# Shaping a minibinder for a Cohnella protein

Let's begin with a tryptophan. It sits on a strand of our target, a copper amine oxidase N-terminal domain-containing protein from Cohnella, and it is the largest ring in a site rich in aromatic side chains.

Here is the target: MKLRRLLILTVALSLVGGSAIYADTIAQKVRIVINKQELDDQGMLEDGKAYVGVRSLADLMKALVIWDDSAKKVSIVKPNVHMFLMDGSKPFGGVERGKKSFKVFSQVDNLTVSINAFKVTIADPYGDEKEIETHTSKESDFPTDKDNFWFTSGEYAYNFSSVGKYTIRFWMKSADGGAYQVVSEKTVFAK

And here is our starting minibinder, 63 residues long: MLNKKIYTEEDFEEAEKELKEKHGFTLEKYIDLYEEIKEEYGIKKDESAYRLLVFYLAFAFSE

Predicted structure:
Amino acid sequence: MKLRRLLILTVALSLVGGSAIYADTIAQKVRIVINKQELDDQGMLEDGKAYVGVRSLADLMKALVIWDDSAKKVSIVKPNVHMFLMDGSKPFGGVERGKKSFKVFSQVDNLTVSINAFKVTIADPYGDEKEIETHTSKESDFPTDKDNFWFTSGEYAYNFSSVGKYTIRFWMKSADGGAYQVVSEKTVFAK
Amino acid sequence: MLNKKIYTEEDFEEAEKELKEKHGFTLEKYIDLYEEIKEEYGIKKDESAYRLLVFYLAFAFSE
């Protein structure tokens, strides 16, 4: 049981105990579900309109959020990112438990904002994330100001030690120096 | 030609040309490959899929 579930239980008990004042604040909260996935952060209901945090929405939809503080502008950009897991020249979508070497081949298009870094990672069924490969704009062959490009990783050796769902993630970092944001996921199941 | 990690539009054009001129790449071969993998990977038949499969085939031939 994680700290998050404990916090949820604490909030629920607080609602019972602090009904009138807390209910006005909490009652204007709304649960947001996108493609059957619920946002961790609640939305807000005001004057019959629902509001959601831009970053929370973008994180769930695998979109980039770019904040321009001088213009007071938020831009949301959803690039198209497709990934293949490659065993030599053959794509694969499932594995047996055990060690496997593979490459990640990616196609990026509709990238309408500047990025200064990208990376690919793998997470095991328990959320343990390992970096496969990272590239930054300091590299001479980085696709600076390109709206499309293709990327293939080197061979990466990984131990699929557990049965279950493994997640390959493509991350981008906007040129404004913000944090890495996930823009694509691909799953592979180990039996 | 496929000795890099990051490829751009110019690389795509060269790869497509080489596949057509040196490896007999045709629309039929693209369709056959797309049909082979579409259900496993959920790829819609569009320009994005074509461009992806051009590089896939280029990697296969460069082995």
């Amino acid at each position: 049981m994680k700290l998050r579930r404990l916090l949820i239980l604490t909030v629920a008990l607080s609602l019972v105990g602090g009904s009138a004042i807390y209910a006005d604040t909490i009652a204007q909260k709304v649960r947001i579900v996108i493609n059957k996935q619920e946002l961790d952060d609640q939305g807000m209901l005001e004057d019959g309109k629902a509001y959601v945090g831009v970053r929370s929405l973008a994180d769930l939809m695998k979109a980039l959020v770019i904040w321009d503080d001088s213009a007071k502008k938020v831009s949301i950009v959803k690039p198209n990112v497709h990934m293949f897991l490659m065993d030599g020249s053959k794509p694969f979508g499932g594995v047996e438990r055990g060690k496997k070497s593979f490459k990640v081949f990616s196609q990026v298009d509709n990238l309408t904002v500047s990025i200064n870094a990208f990376k690919v990672t793998i997470a095991d069924p328990y959320g343990d994330e390992k970096e496969i490969e990272t590239h930054t704009s300091k590299e001479s062959d980085f696709p600076t100001d390109k709206d499309n490009f293709w990327f293939t990783s080197g061979e990466y050796a990984y131990n699929f030690s557990s049965v279950g769902k493994y997640t390959i993630r493509f991350w981008m970092k906007s040129a404004d120096g913000g944090a890495y944001q996930v823009v694509s996921e691909k799953t592979v199941f180990a039996k | 030609m496929l000795n890099k990690k990051i490829y751009t539009e110019e690389d795509f054009e060269e790869a497509e040309k080489e596949l057509k001129e040196k490896h007999g790449f045709t629309l039929e071969k693209y369709i056959d490959l797309y049909e082979e993998i579409k259900e496993e990977y959920g790829i819609k038949k569009d320009e994005s899929a074509y461009r992806l499969l051009v590089f896939y085939l280029a990697f296969a031939f460069s082995e």

Every structure and binding outcome you will meet is computed by a model, and none is measured. Our tryptophan is the target's Trp150. Each mutant carries one swap in the binder and is compared with the best design so far, which I call the incumbent.

## 1. Phe12→Asp

We start in the binder's first helix, where Phe12 rests against the target's Trp150. Phe12→Asp versus the incumbent: weaker predicted binding.

The model cannot place this mutant on the target with any confidence, so I have no new contacts to describe. Presumably a short, charged side chain is a poor substitute for a ring lying against tryptophan. We keep Phe12.

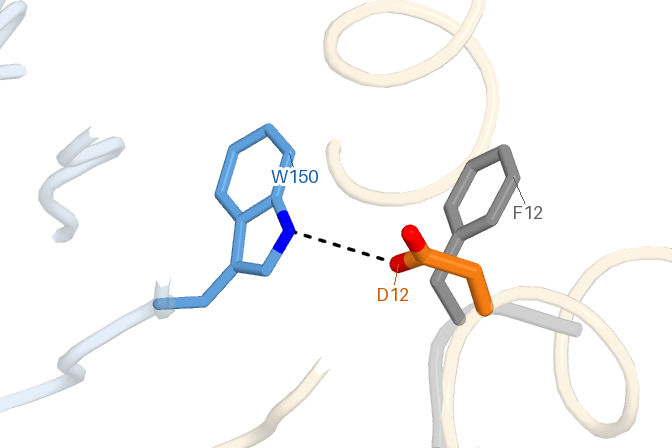
Phe12→Asp beside the target's Trp150, with the old side chain in gray, the new one in orange and the target in blue. These views use one predicted model apiece and draw its polar contacts as dashes; the text counts only contacts that most of the models share.

## 2. Arg51→Met

Arg51, in the binder's third helix, also leans on the target's Trp150. Arg51→Met is predicted to be roughly neutral for binding, and the incumbent stays.

Methionine still lies against the tryptophan, while some contacts shift elsewhere. That suggests arginine's positive charge is dispensable here, and that a long side chain alongside the ring is enough.

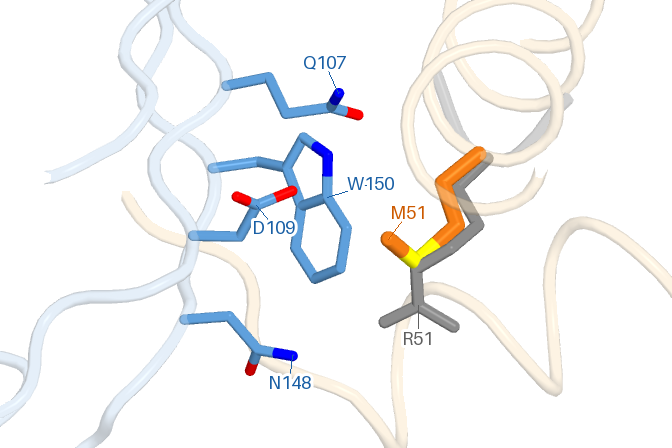
Arg51→Met, with the target's Gln107, Asp109, Asn148 and Trp150.

## 3. Phe55→His

One turn along that helix, Phe55 touches the target's Phe105 and Trp150. How does Phe55→His stand against the incumbent? It is predicted to underperform.

No reliable bound arrangement emerges. Histidine is aromatic too, but smaller and much more polar, so my inference is that this patch wants a ring that is also hydrophobic. Phenylalanine stays.

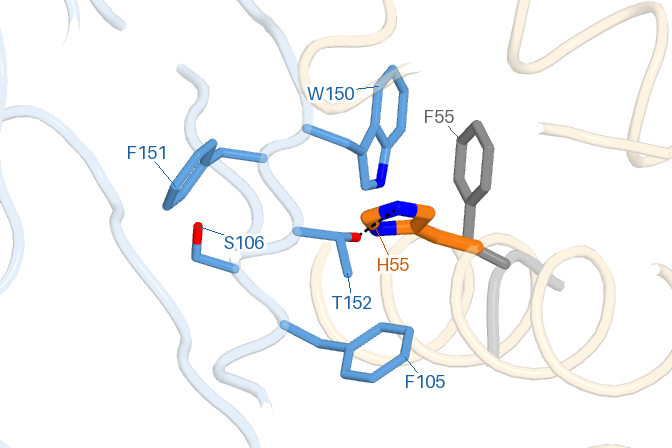
Phe55→His, with target residues including Phe105, Trp150 and Thr152.

## 4. Ile6→Lys

Now we move to the loop near the binder's N-terminus, where Ile6 nestles against the target's Phe118, His135 and Pro143. Ile6→Lys versus the incumbent: weaker, the model says.

The mutant's position on the target is uncertain. A likely difficulty is that lysine brings a charge into largely nonpolar surroundings, where shedding water is costly. We leave this swap behind.

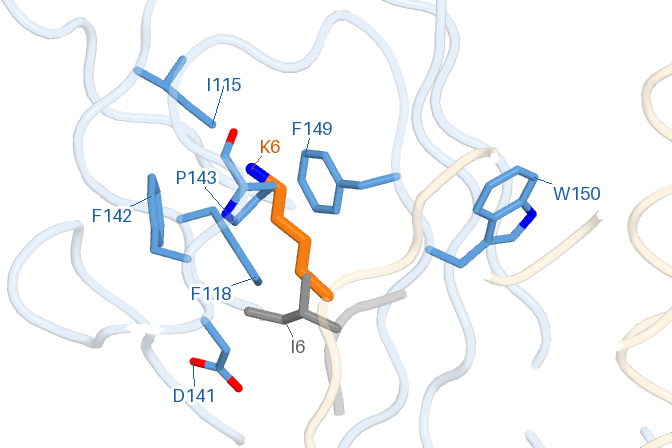
Ile6→Lys, with the mutant laid onto the earlier design's pose near the target's Phe118, Pro143 and Phe149.

## 5. Arg51→Lys

Back to the binder's Arg51 and its contact with the target's Trp150. Arg51→Lys is about neutral for computed binding, so arginine remains.

Lysine keeps that contact. Elsewhere, the binder's Glu9 gains a hydrogen bond to the target's Asn148, and the binder's Tyr7 loses its packing against Trp150. Arginine, methionine and lysine all offer a long, flexible stalk, which may be why they serve about equally.

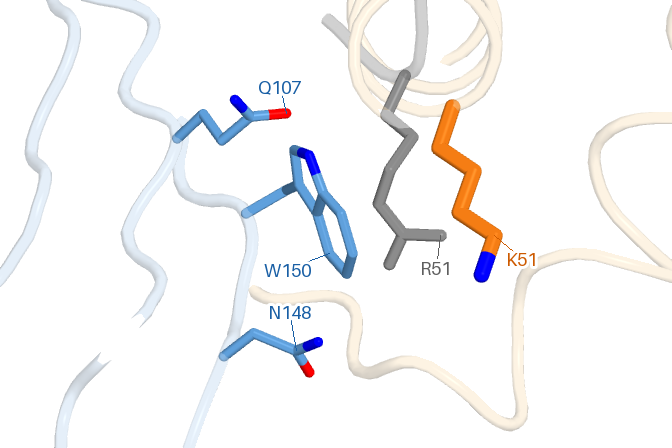
Arg51→Lys, with the target's Gln107, Asn148 and Trp150.

## 6. Ala60→Ser

Ala60, late in the binder's third helix, only grazes Ser89 in a target loop. Set against the incumbent, Ala60→Ser is predicted to outperform it by a wide margin. This mutant becomes our incumbent.

Yet serine, too, only grazes Ser89. The changes lie elsewhere: the binder's Ile43 and Phe59 pick up the target's His82 and Met86, respectively, while the binder's Lys5, Ile6 and Tyr41 each lose some packing. A hydroxyl may suit this edge of the site, but the contacts do not explain so large a gain.

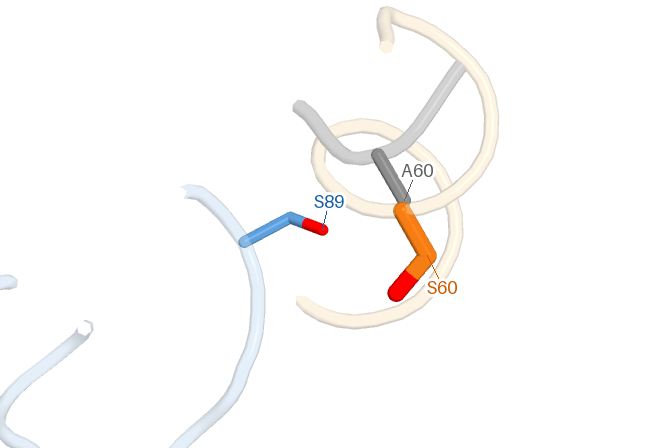
Ala60→Ser beside the target's Ser89.

## 7. Glu63→Gln

The binder's C-terminal residue, Glu63, lies against that same Ser89 of the target. Glu63→Gln versus the incumbent: about equivalent in predicted binding.

Glutamine keeps the contact and adds a hydrogen bond to Ser89. At a chain end, where water probably competes for such bonds, an extra one may be worth little. We stay with glutamate.

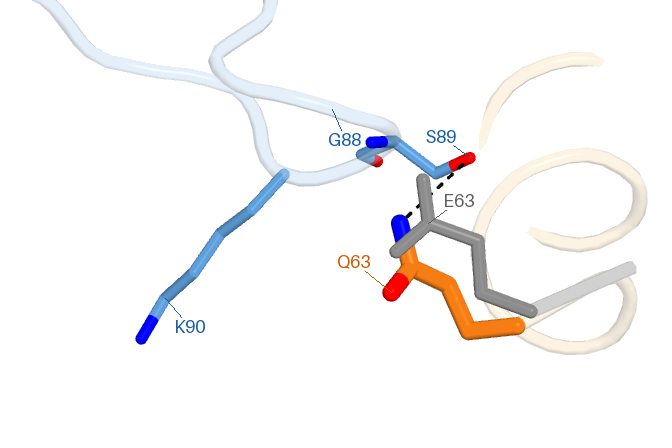
Glu63→Gln, with the target's Gly88, Ser89 and Lys90.

## 8. Lys5→Phe

In the binder's N-terminal loop, Lys5 forms a salt bridge with the target's Glu133, and its backbone hydrogen-bonds to that of the target's Thr152. Lys5→Phe is unfavorable for predicted binding.

The backbone bond survives and the ring finds the target's His135, but the salt bridge is gone. With acidic target residues nearby, the new packing apparently cannot repay the lost charge. Lysine stays.

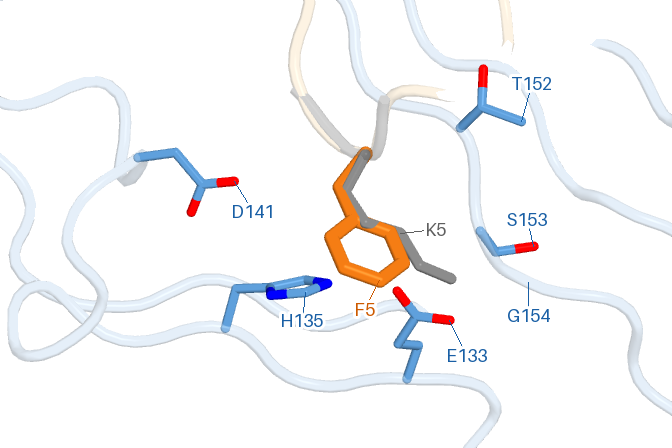
Lys5→Phe, with target residues including Glu133, His135, Asp141 and Thr152.

## 9. Tyr56→Met

In our current incumbent, Tyr56 of the third helix sits against the target's Phe84 and Pro91. The standing of Tyr56→Met: it underperforms the incumbent in the prediction, and we drop it.

Methionine keeps Pro91 and reaches the target's Met86 and Phe105, but loses Phe84. Meanwhile the binder's Phe59 gives up Met86. A flexible chain, even a hydrophobic one, probably fits this spot less well than a broad, flat ring.

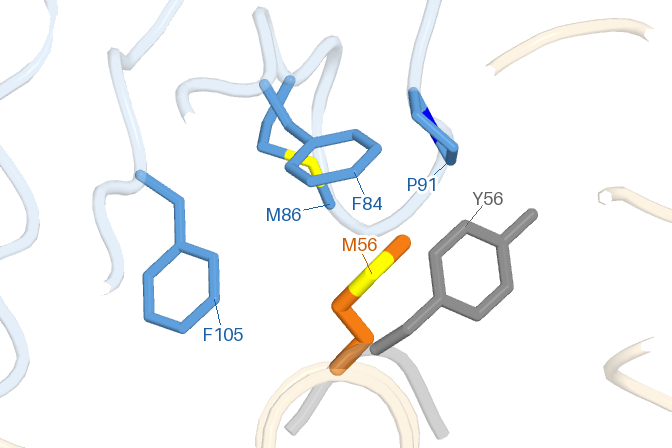
Tyr56→Met, with the target's Phe84, Met86, Pro91 and Phe105.

## 10. Tyr56→Lys

Stay with that tyrosine, resting on the target's Phe84 and Pro91. Tyr56→Lys versus the incumbent: far weaker modelled binding.

Lysine touches the target's Met86 and Pro91 and hydrogen-bonds to the backbone of Ser89. Like methionine, it loses Phe84. It also puts a charge beside nonpolar side chains, which plausibly accounts for the steeper fall. We keep Tyr56.

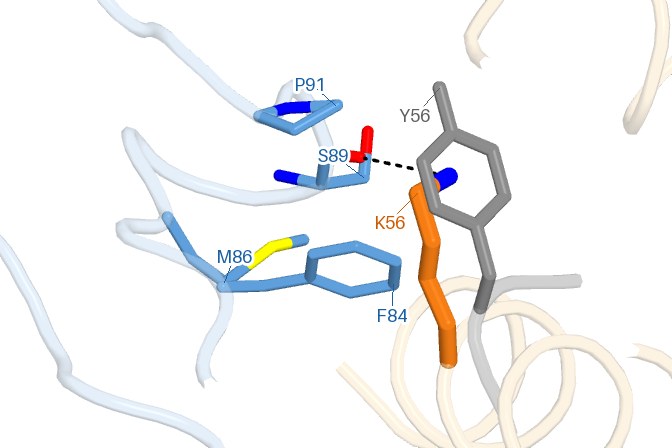
Tyr56→Lys, with the target's Phe84, Met86, Ser89 and Pro91.

## 11. Ile43→Gly

Ile43 lies in the loop between the binder's second and third helices, touching the target's His82. Ile43→Gly is computed to be unfavorable for binding, so the incumbent holds.

Glycine makes no lasting contact with the target. The binder's Tyr41 now meets His82 and hydrogen-bonds to the target's Gln107, seemingly without making up the difference. Removing the side chain costs its packing and may also loosen the loop.

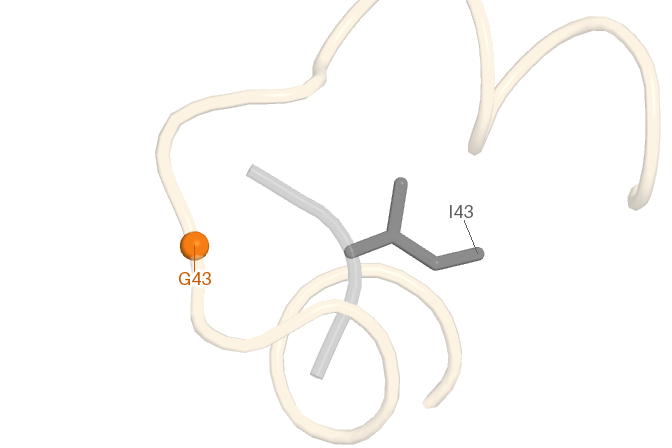
Ile43→Gly, with the old binder laid onto the new pose and no target residue close enough to draw.

## 12. Ile6→Phe

We return to the binder's Ile6, which now contacts the target's Phe118, Pro143 and Phe149. Against the incumbent, Ile6→Phe is predicted to come out ahead. We carry it forward along with Ser60.

The ring keeps those partners and extends to the target's Asp141 and Phe151. Next door, the binder's Lys5 also meets Phe151, and trades its salt bridge with the target's Glu133 for bridges with Glu139 and Asp141. Recall the lysine we tried at position 6: together, these mutants suggest a hydrophobic pocket with more room than isoleucine fills.

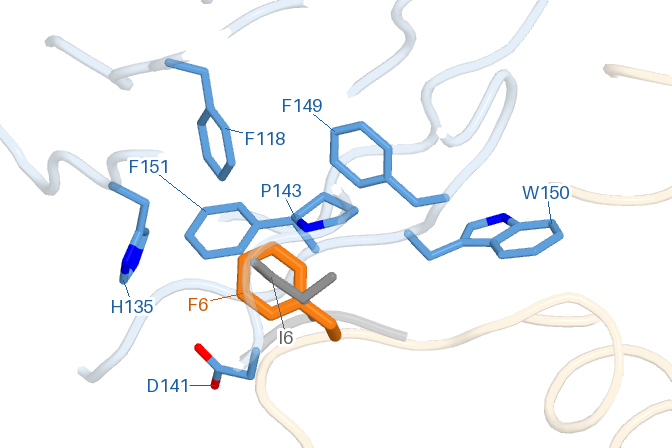
Ile6→Phe, with target residues including Phe118, Asp141, Pro143, Phe149 and Phe151.

## 13. Glu9→Gln

Glu9, in the binder's first helix, just brushes the target's Asn148 and Trp150. Glu9→Gln versus the incumbent: much the same predicted binding.

Glutamine brushes those residues just as lightly. With so little contact, the charge seems to matter little, and we keep glutamate.

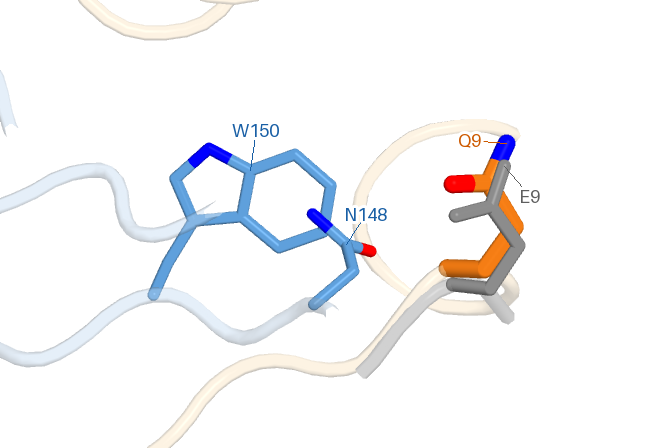
Glu9→Gln, with the target's Asn148 and Trp150.

## 14. Leu52→Phe

Leu52, in the binder's third helix, presses against the target's Phe84, Phe105 and Gln107, and its backbone hydrogen-bonds to Gln107. Leu52→Phe is favorable for predicted binding, and it joins Phe6 and Ser60 in a new incumbent.

Phenylalanine retains Phe84 and Gln107, hydrogen bond included. It lets go of Phe105 and reaches the target's His82 and Met83. The likely advantage is that a wider, flatter side chain covers more of that strand.

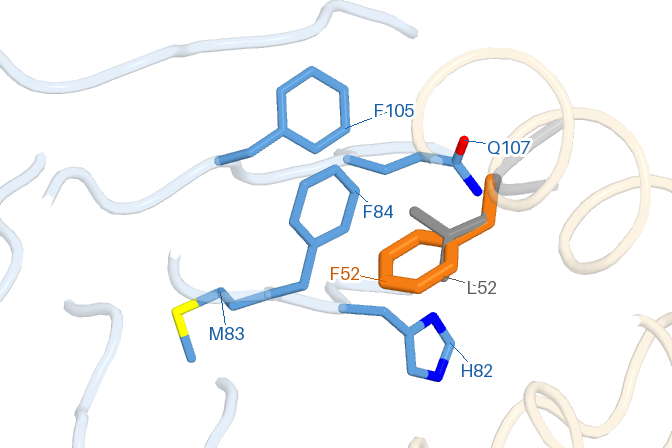
Leu52→Phe, with the target's His82, Met83, Phe84, Phe105 and Gln107.

## 15. Ile43→Lys

The binder's Ile43 still rests on the target's His82. Where does Ile43→Lys stand? The model has it underperforming the incumbent, so isoleucine stays.

Lysine finds no steady partner, and the binder's Tyr41 again takes up the target's His82 and Gln107. The binder's Lys45 gains a hydrogen bond to the target's Asn80, but the binder's Glu40 loses its salt bridge with the target's Lys186. Since both glycine and lysine fall short, I infer that this position needs compact hydrophobic bulk.

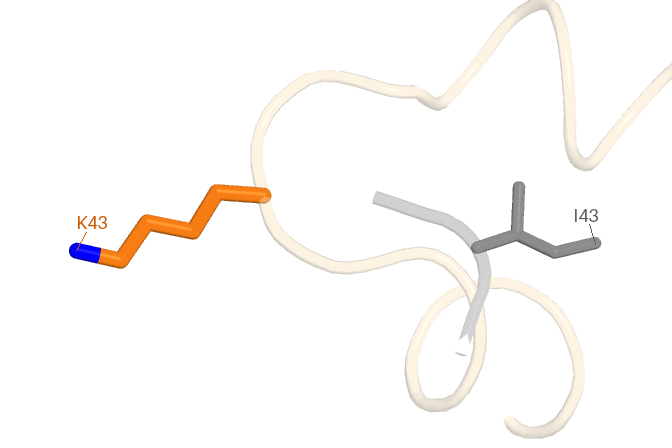
Ile43→Lys, with the old binder laid onto the new pose and no target residue near enough to appear.

## 16. Glu63→Gln

In the present incumbent, Glu63 only skims the target's Ser89 and Lys90. Tried in this setting, Glu63→Gln is predicted to be about neutral for binding.

Glutamine makes just a glancing contact with Ser89. In both backgrounds, then, the terminal side chain's charge appears unimportant. The incumbent is unchanged.

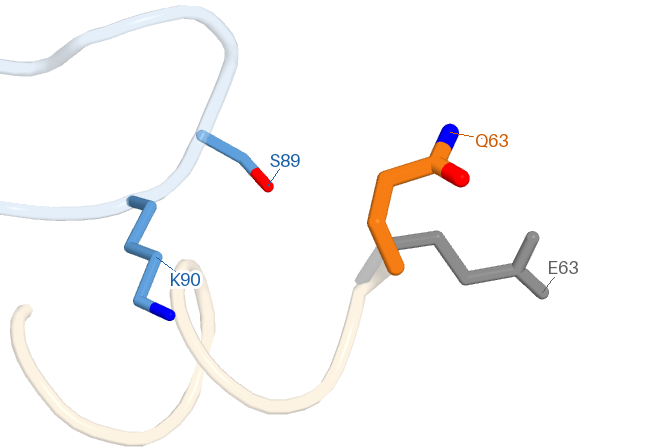
Glu63→Gln, with the target's Ser89 and Lys90.

## The overall best, and what this target wants

Our best design carries Ile6→Phe, Leu52→Phe and Ala60→Ser. It is predicted to bind far better than the start, and its interface is modelled with confidence.

Here is its sequence: MLNKKFYTEEDFEEAEKELKEKHGFTLEKYIDLYEEIKEEYGIKKDESAYRFLVFYLAFSFSE

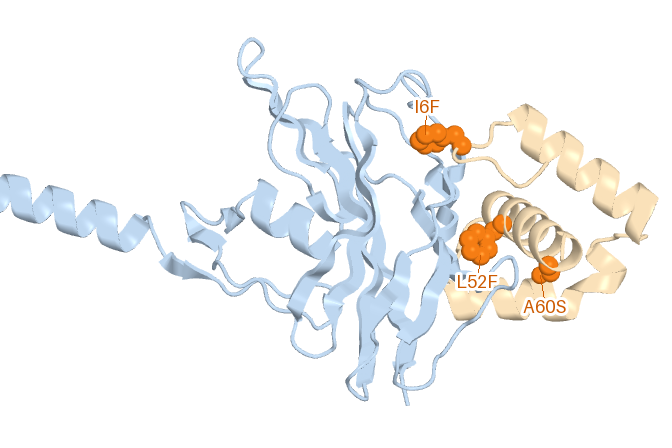
The whole final complex, with the target in pale blue, the binder in pale orange and the side chains that differ from the start as orange spheres.

So what should you take away? The predictions favor meeting this aromatic surface with hydrophobic rings. The binder's Phe12 and Phe55 lie against the target's Trp150, while the binder's Phe52 and Tyr56 cover the region around the target's Phe84. At binder position 6, phenylalanine is preferred to isoleucine among the target's Phe118, Pro143 and Phe149. The binder's Tyr7 and Phe59 also sit in the interface, though no swap tests them.

Around that core, the predictions favor a binder with lysine at position 5 facing the target's acidic residues, isoleucine at 43 against the target's His82, and serine over alanine at 60, a large preference whose cause remains unclear. Position 51 accepts each long side chain tried, and positions 9 and 63 take glutamate or glutamine alike.

As for what to avoid, the predictions argue against putting a charge at binder positions 6, 12, 43 or 56, and against trading Lys5 for a ring. They also disfavor a polar ring at 55, a flexible chain at 56, and stripping away the side chain at 43.